Interviewer: The target is a STAS domain-containing protein from Hymenobacter, or possibly one domain of it.

Target sequence: MLPESYLLLLTPGPPKDPESALDFSLGCAYRSGKPAVWVDCELVNALSTESTRALWSYHRKLQEEHKQLVVVHASDELKQNLLHWQTGPNLCFAPTLIDAAWHSGLRLVA

The starting design is an 83-residue minibinder: MSLSEEIKQLFFAVFLKQLKNLALKLVARYAPGEPVEIHFVFDDDDIDVFVKSGDESPEELTARITEAIKEEIEELFEEYLSQ

Modelled complex:
Amino acid sequence: MLPESYLLLLTPGPPKDPESALDFSLGCAYRSGKPAVWVDCELVNALSTESTRALWSYHRKLQEEHKQLVVVHASDELKQNLLHWQTGPNLCFAPTLIDAAWHSGLRLVA
Amino acid sequence: MSLSEEIKQLFFAVFLKQLKNLALKLVARYAPGEPVEIHFVFDDDDIDVFVKSGDESPEELTARITEAIKEEIEELFEEYLSQ
């Protein structure tokens, strides 16, 4: 049984990052209606200002609907950068996707 | 947490790792160096997977990667559900 969630796996790209892509992807996740959105940052160490702004914007939107955005596998550097731009309620961080499932209240039960 | 729940978490963790590795392998094969985001939409007993690119990569290429991922995850997902 799979949890009801939307997982976004970010990949590293060439130096010119398509910053609008994360905003578009978060929009897809938001419009999906899933109660939990997991943004997996295992492969990235930084987000652009535009991507960071989009993340905070959708975090706020999801929380207003009693849904959750969880940032997964973020490095300490990425966490500090995201918190530096804090514009709303605290972001939820999880070290692994399993922890994100617990954080989101989604459990793997028989 | 009970032992049964711990075992199910282990299966889920292994499944997620295999799923991520498979998707990344196929993205690297068909779109090396492209900045893509891989979407996994989980339902109770179903997965939808697709790839988006913010650099206006050819839509045909994005669709080809998405289709390849869907084909490869089918057996992986069936194996997970059987556990």
């Amino acid at each position: 049984m799979l949890p009801e969630s939307y997982l976004l796996l970010l990949t590293p790209g060439p130096p010119k990052d398509p910053e609008s892509a994360l905003d578009f992807s978060l929009g897809c996740a938001y419009r999906s209606g899933k109660p939990a959105v997991w943004v997996d940052c295992e492969l990235v160490n930084a987000l652009s200002t535009e991507s960071t702004r989009a993340l905070w914007s959708y975090h706020r939107k999801l929380q207003e609907e009693h849904k959750q955005l969880v940032v997964v596998h973020a490095s300490d550097e990425l966490k500090q950068n995201l918190l530096h731009w804090q514009t709303g309620p605290n972001l939820c961080f999880a070290p692994t996707l399993i922890d994100a499932a617990w954080h989101s209240g989604l459990r793997l039960v028989a | 947490m009970s032992l049964s729940e711990e075992i199910k978490q282990l299966f889920f963790a292994v499944f997620l790792k295999q799923l991520k590795n498979l998707a990344l392998k196929l993205v690297a094969r068909y779109a090396p160096g492209e900045p893509v985001e891989i979407h996994f939409v989980f339902d109770d007993d179903d997965i939808d997977v697709f790839v988006k690119s913010g650099d206006e990569s050819p839509e045909e290429l994005t669709a080809r990667i998405t289709e390849a991922i869907k084909e490869e995850i089918e057996e992986l997902f069936e194996e997970y559900l059987s556990q």

Where does it sit?

Designer: Its first strand pairs with the target strand running from S5 to T11, while its first helix lies against target L97, I98 and W102. All structures and outcomes here are computed predictions about the interface, not measurements.

Interviewer: The first design changes the binder's L to I at position 24, D to V at 43 and D to G at 55. L24 touches target L9 and L43, D43 forms a salt bridge with target K34 near E4, and D55 grazes target K16. Is my colleague right to expect weaker binding?

Designer: Yes, it is predicted to be weaker. I24 keeps both partners, but V43 gives up the salt bridge with little in return, a plausible cause. The starting design remains the current lead.

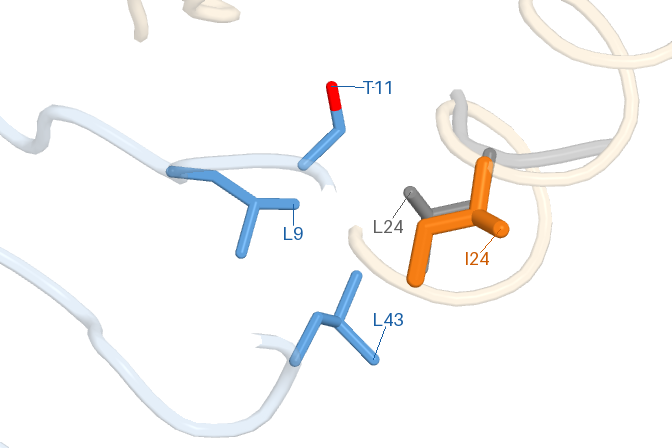
L to I at position 24 near target L9 and L43, with the old side chain gray, the new one orange and target residues blue. Each close-up shows one of several predicted models, with close polar atoms joined by dashes; the description keeps to bonds found in a majority of the models.

Interviewer: Take F to H at position 42 and D to Y at 43. F42 packs against target L2, S5 and L7, and D43 pairs with target K34. Is the predicted effect positive, negative or null?

Designer: Strongly negative. H42 keeps the backbone hydrogen bonds and adds a bond to target S5, but loses the packing, while Y43 merely leans on K34. A polar ring probably suits those leucines poorly.

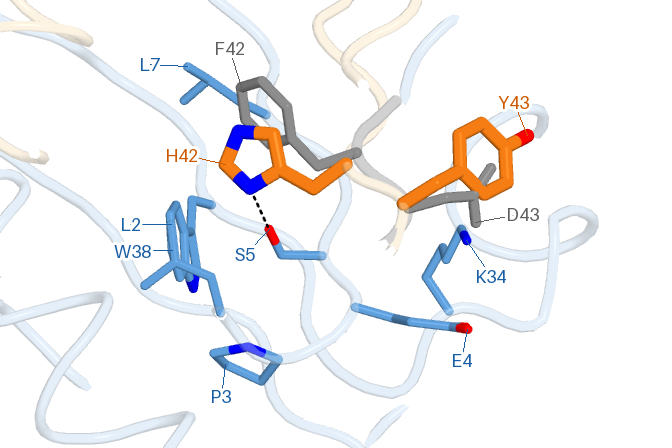
F to H at position 42 and D to Y at 43, near target L2, L7 and K34.

Interviewer: Evaluate A to E at position 13, D to S at 43 and D to K at 44. A13 touches target I98, D43 pairs with target K34, and D44 contacts target M1 and L2's backbone.

Designer: It probably outperforms the starting design, and becomes the current lead. E13 still touches I98, S43 hydrogen-bonds to K34, and K44 adds a backbone hydrogen bond to target E4. Removing negative charge near E4 while keeping a bond to K34 may help, though no mutation is isolated.

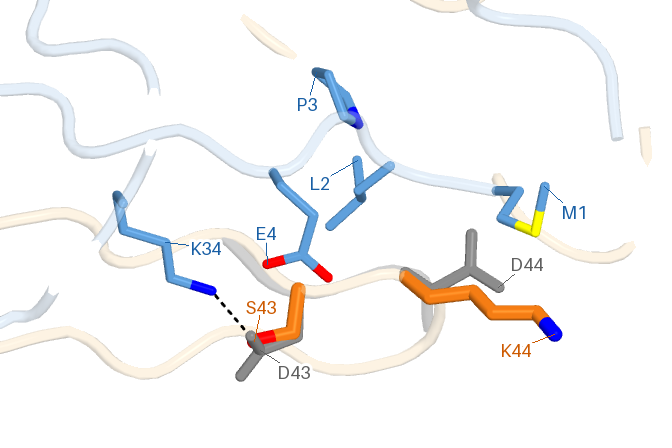
D to K at position 44 and D to S at 43, near target M1, E4 and K34.

Interviewer: Consider G to Y at position 54 and L to W at 81. G54 only brushes target A21 and F24, and L81 target M1. Should this bind worse than the current lead?

Designer: Yes, worse by prediction. Y54 reaches target A21 and W81 target L2, but the binder's F15 and Y80 lose L2. The added bulk may displace existing packing.

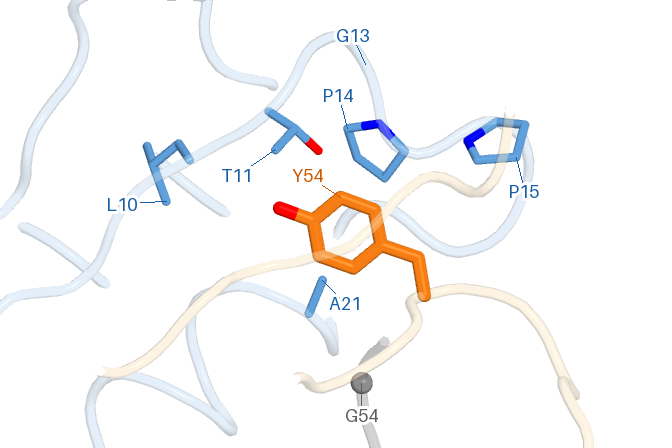
G to Y at position 54 near target P14 and A21, with the old binder laid onto the new pose.

Interviewer: Next are V to I at position 41 and K to Y at 52, where the old residues touch target Y6 and F24 respectively. Do they make the binder less effective?

Designer: No, it is predicted to be more effective, and takes over as the current lead. I41 stays on Y6, while Y52 covers target A21 as well as F24. An aromatic ring plausibly suits this nonpolar patch better than lysine, though either mutation could be responsible.

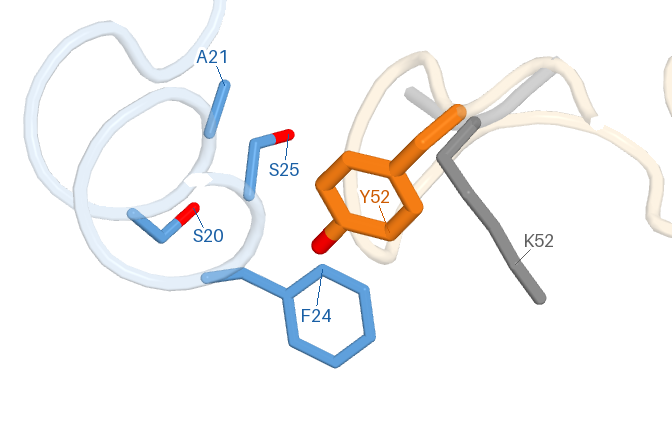
K to Y at position 52, near target A21 and F24.

Interviewer: Now V to Y at position 36, I to V at 38 and A to K at 68. V36 and I38 pack against target T11 and L9 and bond to their backbones; A68 has no steady contact. Is it correct that this outperforms the current lead?

Designer: Incorrect; it is predicted to underperform. The backbone bonds survive, but Y36 stops packing on T11, the binder's F40 loses L9, and K68 makes no lasting contact. Tyrosine may fit this spot less neatly than valine.

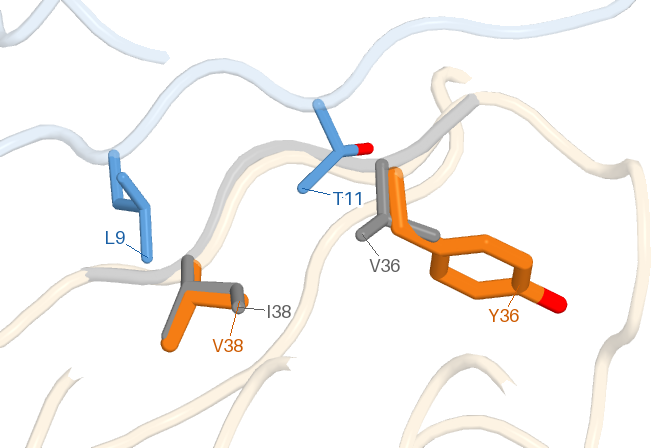
V to Y at position 36 and I to V at 38, near target L9 and T11.

Interviewer: What about K to R at position 8, currently without a steady partner, and I to V at 38, against target L9? My colleague expects weaker binding.

Designer: Predicted binding is comparable, so the current lead stays. R8 reaches target V109 and A110, and V38 holds L9, although the binder's F40 loses it. Valine seems tolerable, pointing suspicion in the previous design toward Y36.

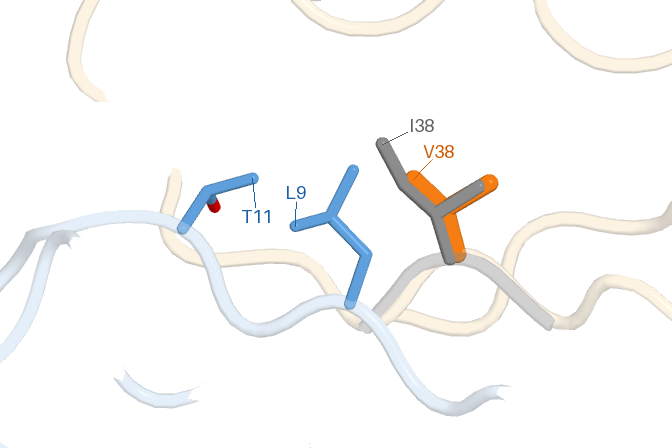
I to V at position 38, near target L9 and T11.

Interviewer: Take Q to E at position 9 and L to H at 16. Q9 touches target I98 and W102, and L16 target L97. Positive, negative or null?

Designer: Very negative, in the prediction. E9 trades W102 for target L108, and H16 still meets L97, but the binder's F12 loses target L2. I suspect polar histidine is unwelcome against that leucine.

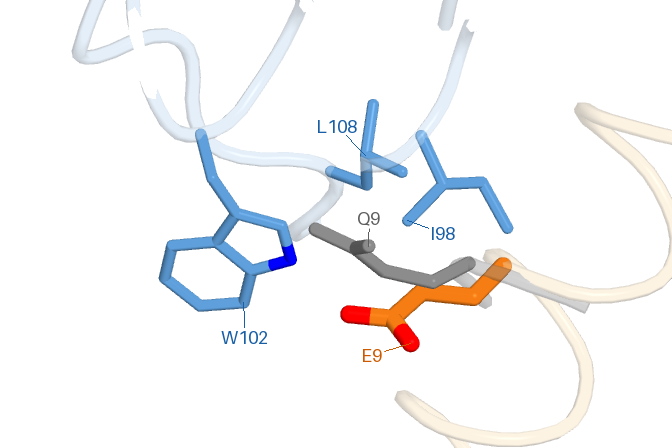
Q to E at position 9, near target I98, W102 and L108.

Interviewer: Evaluate E to A at position 37, F to K at 40 and K to G at 44. E37 packs on target L10, A21 and L22 and hydrogen-bonds to L22 and S25. F40 covers target L7 and L9, and K44 contacts target M1, L2 and E4.

Designer: It probably falls far below the current lead. No reliable bound arrangement emerges, so new contacts are unknown. Shrinking two side chains and putting a charge against leucines could undermine the whole strand pairing.

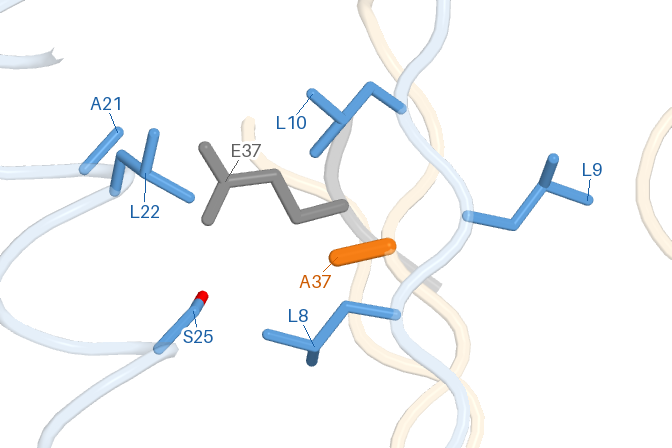
E to A at position 37 near target L10, L22 and S25, with the variant laid onto the earlier design's pose.

Interviewer: Consider Q to E at position 9, N to K at 21 and I to D at 41. Q9 touches target I98 and W102, N21 nothing consistently, and I41 target Y6. Should this bind worse?

Designer: Yes, the prediction is worse. E9 hydrogen-bonds to W102, K21 stays unengaged, and D41 gains a salt bridge with target K34, yet the binder's V36 loses a backbone bond to target T11. Aspartate favors strands less than isoleucine, which may outweigh the new bonds.

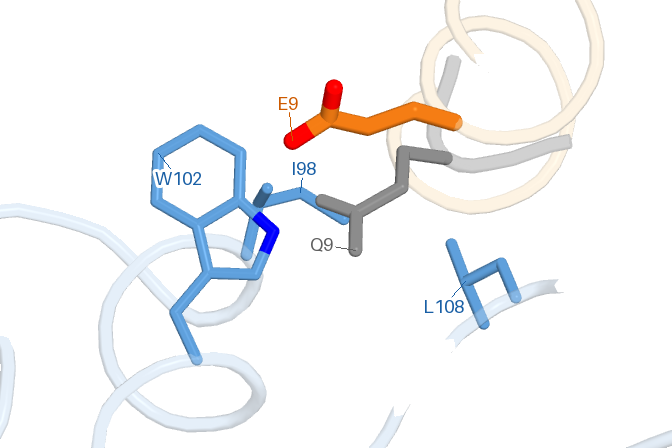
Q to E at position 9, beside target I98, W102 and L108.

Interviewer: Next come E to K at position 13, L to Y at 16 and P to M at 35. E13 touches target I98, L16 target L97, and P35 target G13 and K16. Is the binder less effective?

Designer: Yes, much less, as modelled. K13 keeps I98, and Y16 adds target L7 and a hydrogen bond to target D40, but M35 only skims the target loop. The binder's F12 and F15 both lose target L2, so the larger residue at 16 may shift the helix.

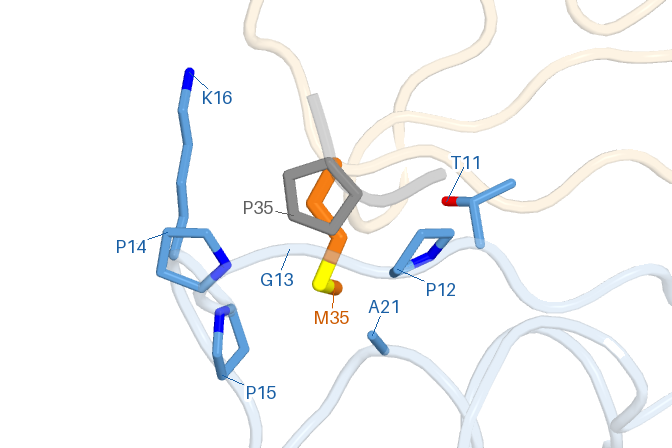
P to M at position 35, near target G13, P14 and K16.

Interviewer: Now H to N at position 39, F to Y at 42 and F to I at 50. H39 hydrogen-bonds to target Y6 and S25 and packs on L8 and C28 too. F42 sits against target L2, S5 and L7, while F50 grazes target Y6 and C28. Is it correct that this beats the current lead?

Designer: Incorrect; it is predicted to do far worse, and the complex cannot be placed with confidence. Asparagine may underfill the histidine's site, and tyrosine's hydroxyl may sit badly among leucines, but those are guesses.

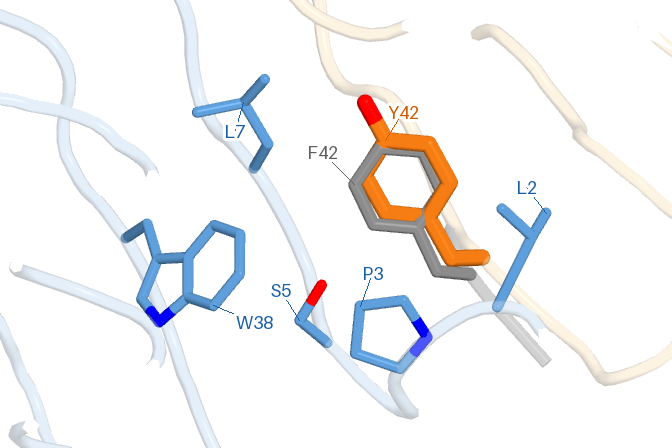
F to Y at position 42, near target L2, S5 and L7.

Interviewer: Another design has H to R at position 39, F to W at 40 and F to L at 42. The old residues cover the target strand from S5 to L9, plus L2, S25 and C28. Is my colleague right to expect weaker binding?

Designer: Yes, far weaker by prediction, again without a trustworthy pose. This stretch probably needs closely matching shapes, though the three effects cannot be separated.

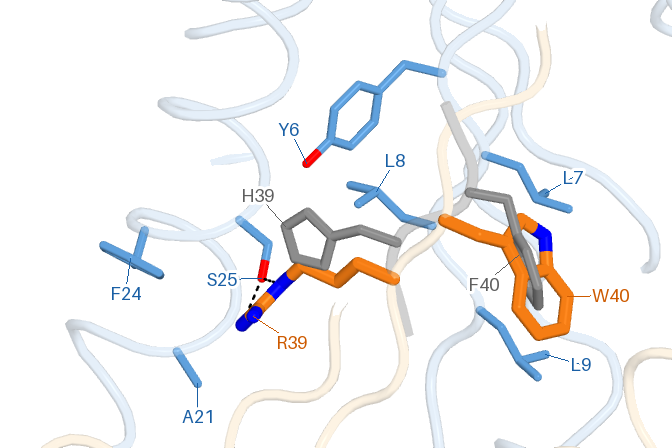
H to R at position 39 and F to W at 40, near target Y6, L7, L9 and S25.

Interviewer: Pair Q to E at position 9, against target I98 and W102, with I to V at 38, against target L9. Positive, negative or null?

Designer: Essentially null in the prediction. E9 hydrogen-bonds to W102 and touches target L108, while V38 keeps L9. Glutamate looks tolerable, suggesting its companion mutations caused the earlier losses.

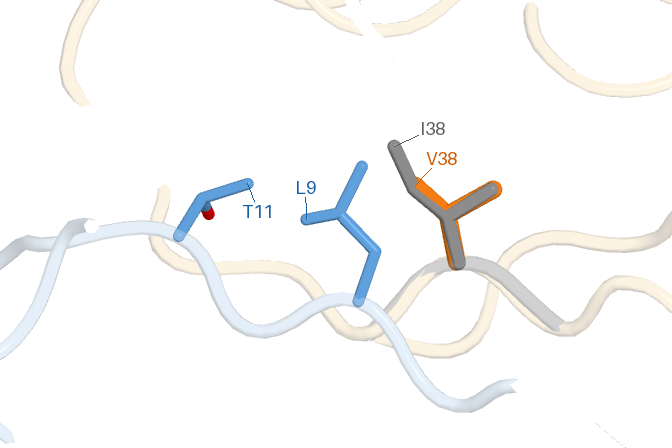
I to V at position 38, beside target L9 and T11.

Interviewer: Evaluate I to V at position 38, against target L9, with G to S at 54, which has no stable partner.

Designer: It probably matches the current lead. S54 picks up target D17 and A21, while the binder's F40 again loses L9. These small changes may cancel or simply matter little.

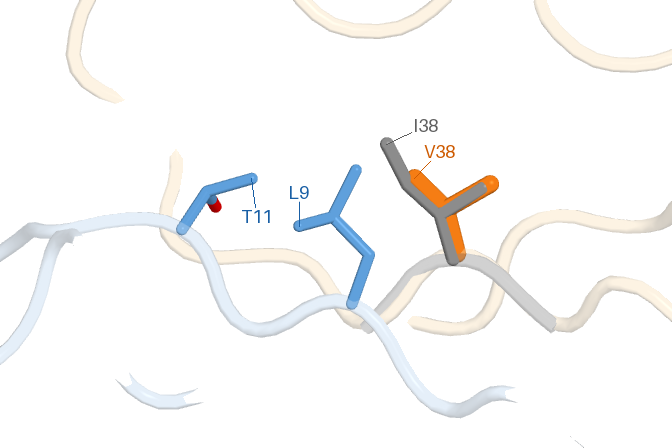
I to V at position 38, with target L9 and T11.

Interviewer: Consider Q to E at position 9 and E to I at 37. Q9 touches target I98 and W102; E37 packs on target L10, A21 and L22 and hydrogen-bonds to L22 and S25. Should this bind worse?

Designer: No, it should bind about the same. E9 bonds to W102, and I37 loses the hydrogen bonds but extends its packing to target L8 and S25. Nonpolar contact apparently compensates. The current lead stands.

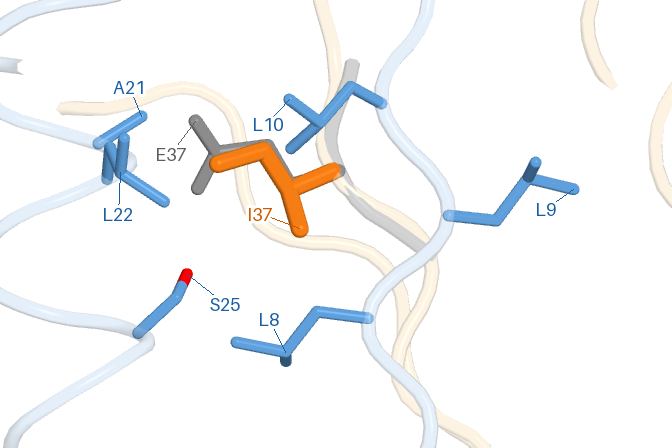
E to I at position 37, near target L8, L10, L22 and S25.

Interviewer: Take F to L at position 15, E to L at 37 and D to T at 46. F15 packs on target L2, D46 just brushes it, and E37 has the contacts just described. Is the binder less effective?

Designer: Yes, it is predicted to be much less effective. L15 and T46 hardly reach L2. L37 loses the hydrogen bonds without gaining isoleucine's extra contacts. Either that or the reduced cover on L2 could explain the drop.

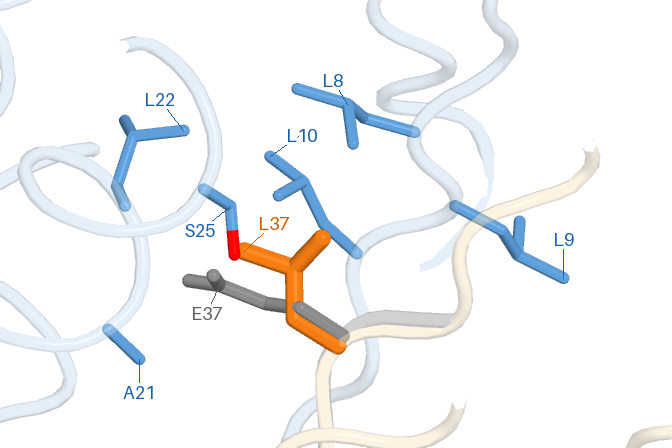
E to L at position 37, near target L10, A21 and L22.

Interviewer: Which design is best overall?

Designer: The one combining A to E at position 13, V to I at 41, D to S at 43, D to K at 44 and K to Y at 52. It is predicted to bind better than the start, with a confidently modelled interface.

Final sequence: MSLSEEIKQLFFEVFLKQLKNLALKLVARYAPGEPVEIHFIFSKDDIDVFVYSGDESPEELTARITEAIKEEIEELFEEYLSQ

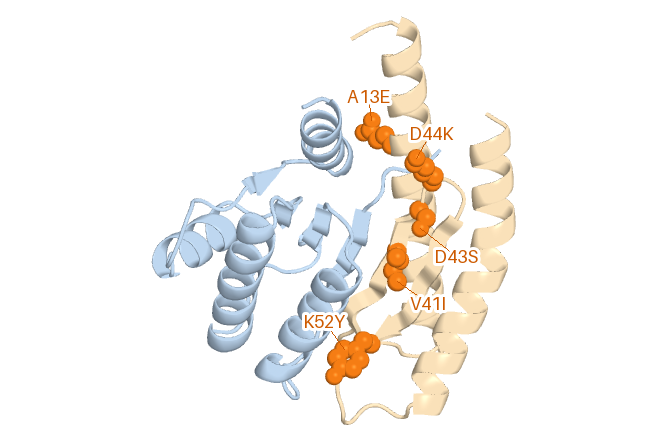
The final complex, with the target pale blue, the binder pale orange and side chains that differ from the start as orange spheres.

Interviewer: What does this target want from a binder?

Designer: The predictions favor a strand, binder positions 36 to 42, paired with the target's backbone. It carries V36, isoleucine or valine at 38, H39, F40, I41 and F42, with glutamate or isoleucine at 37. They also favor enclosing target L2 with the binder's F12, F15, F42 and Y80, and keeping binder L16 against target L97. Binder S43 and K44 appear to suit the area around target K34 and E4, and binder Y52 the patch at target A21 and F24.

Mutations came in groups, so individual assignments are tentative. Still, the predictions argue against polar replacements at binder positions 16, 40, 41 and 42, bulky additions at 36, 54 and 81, and chasing a new hydrogen bond or salt bridge at the expense of existing packing.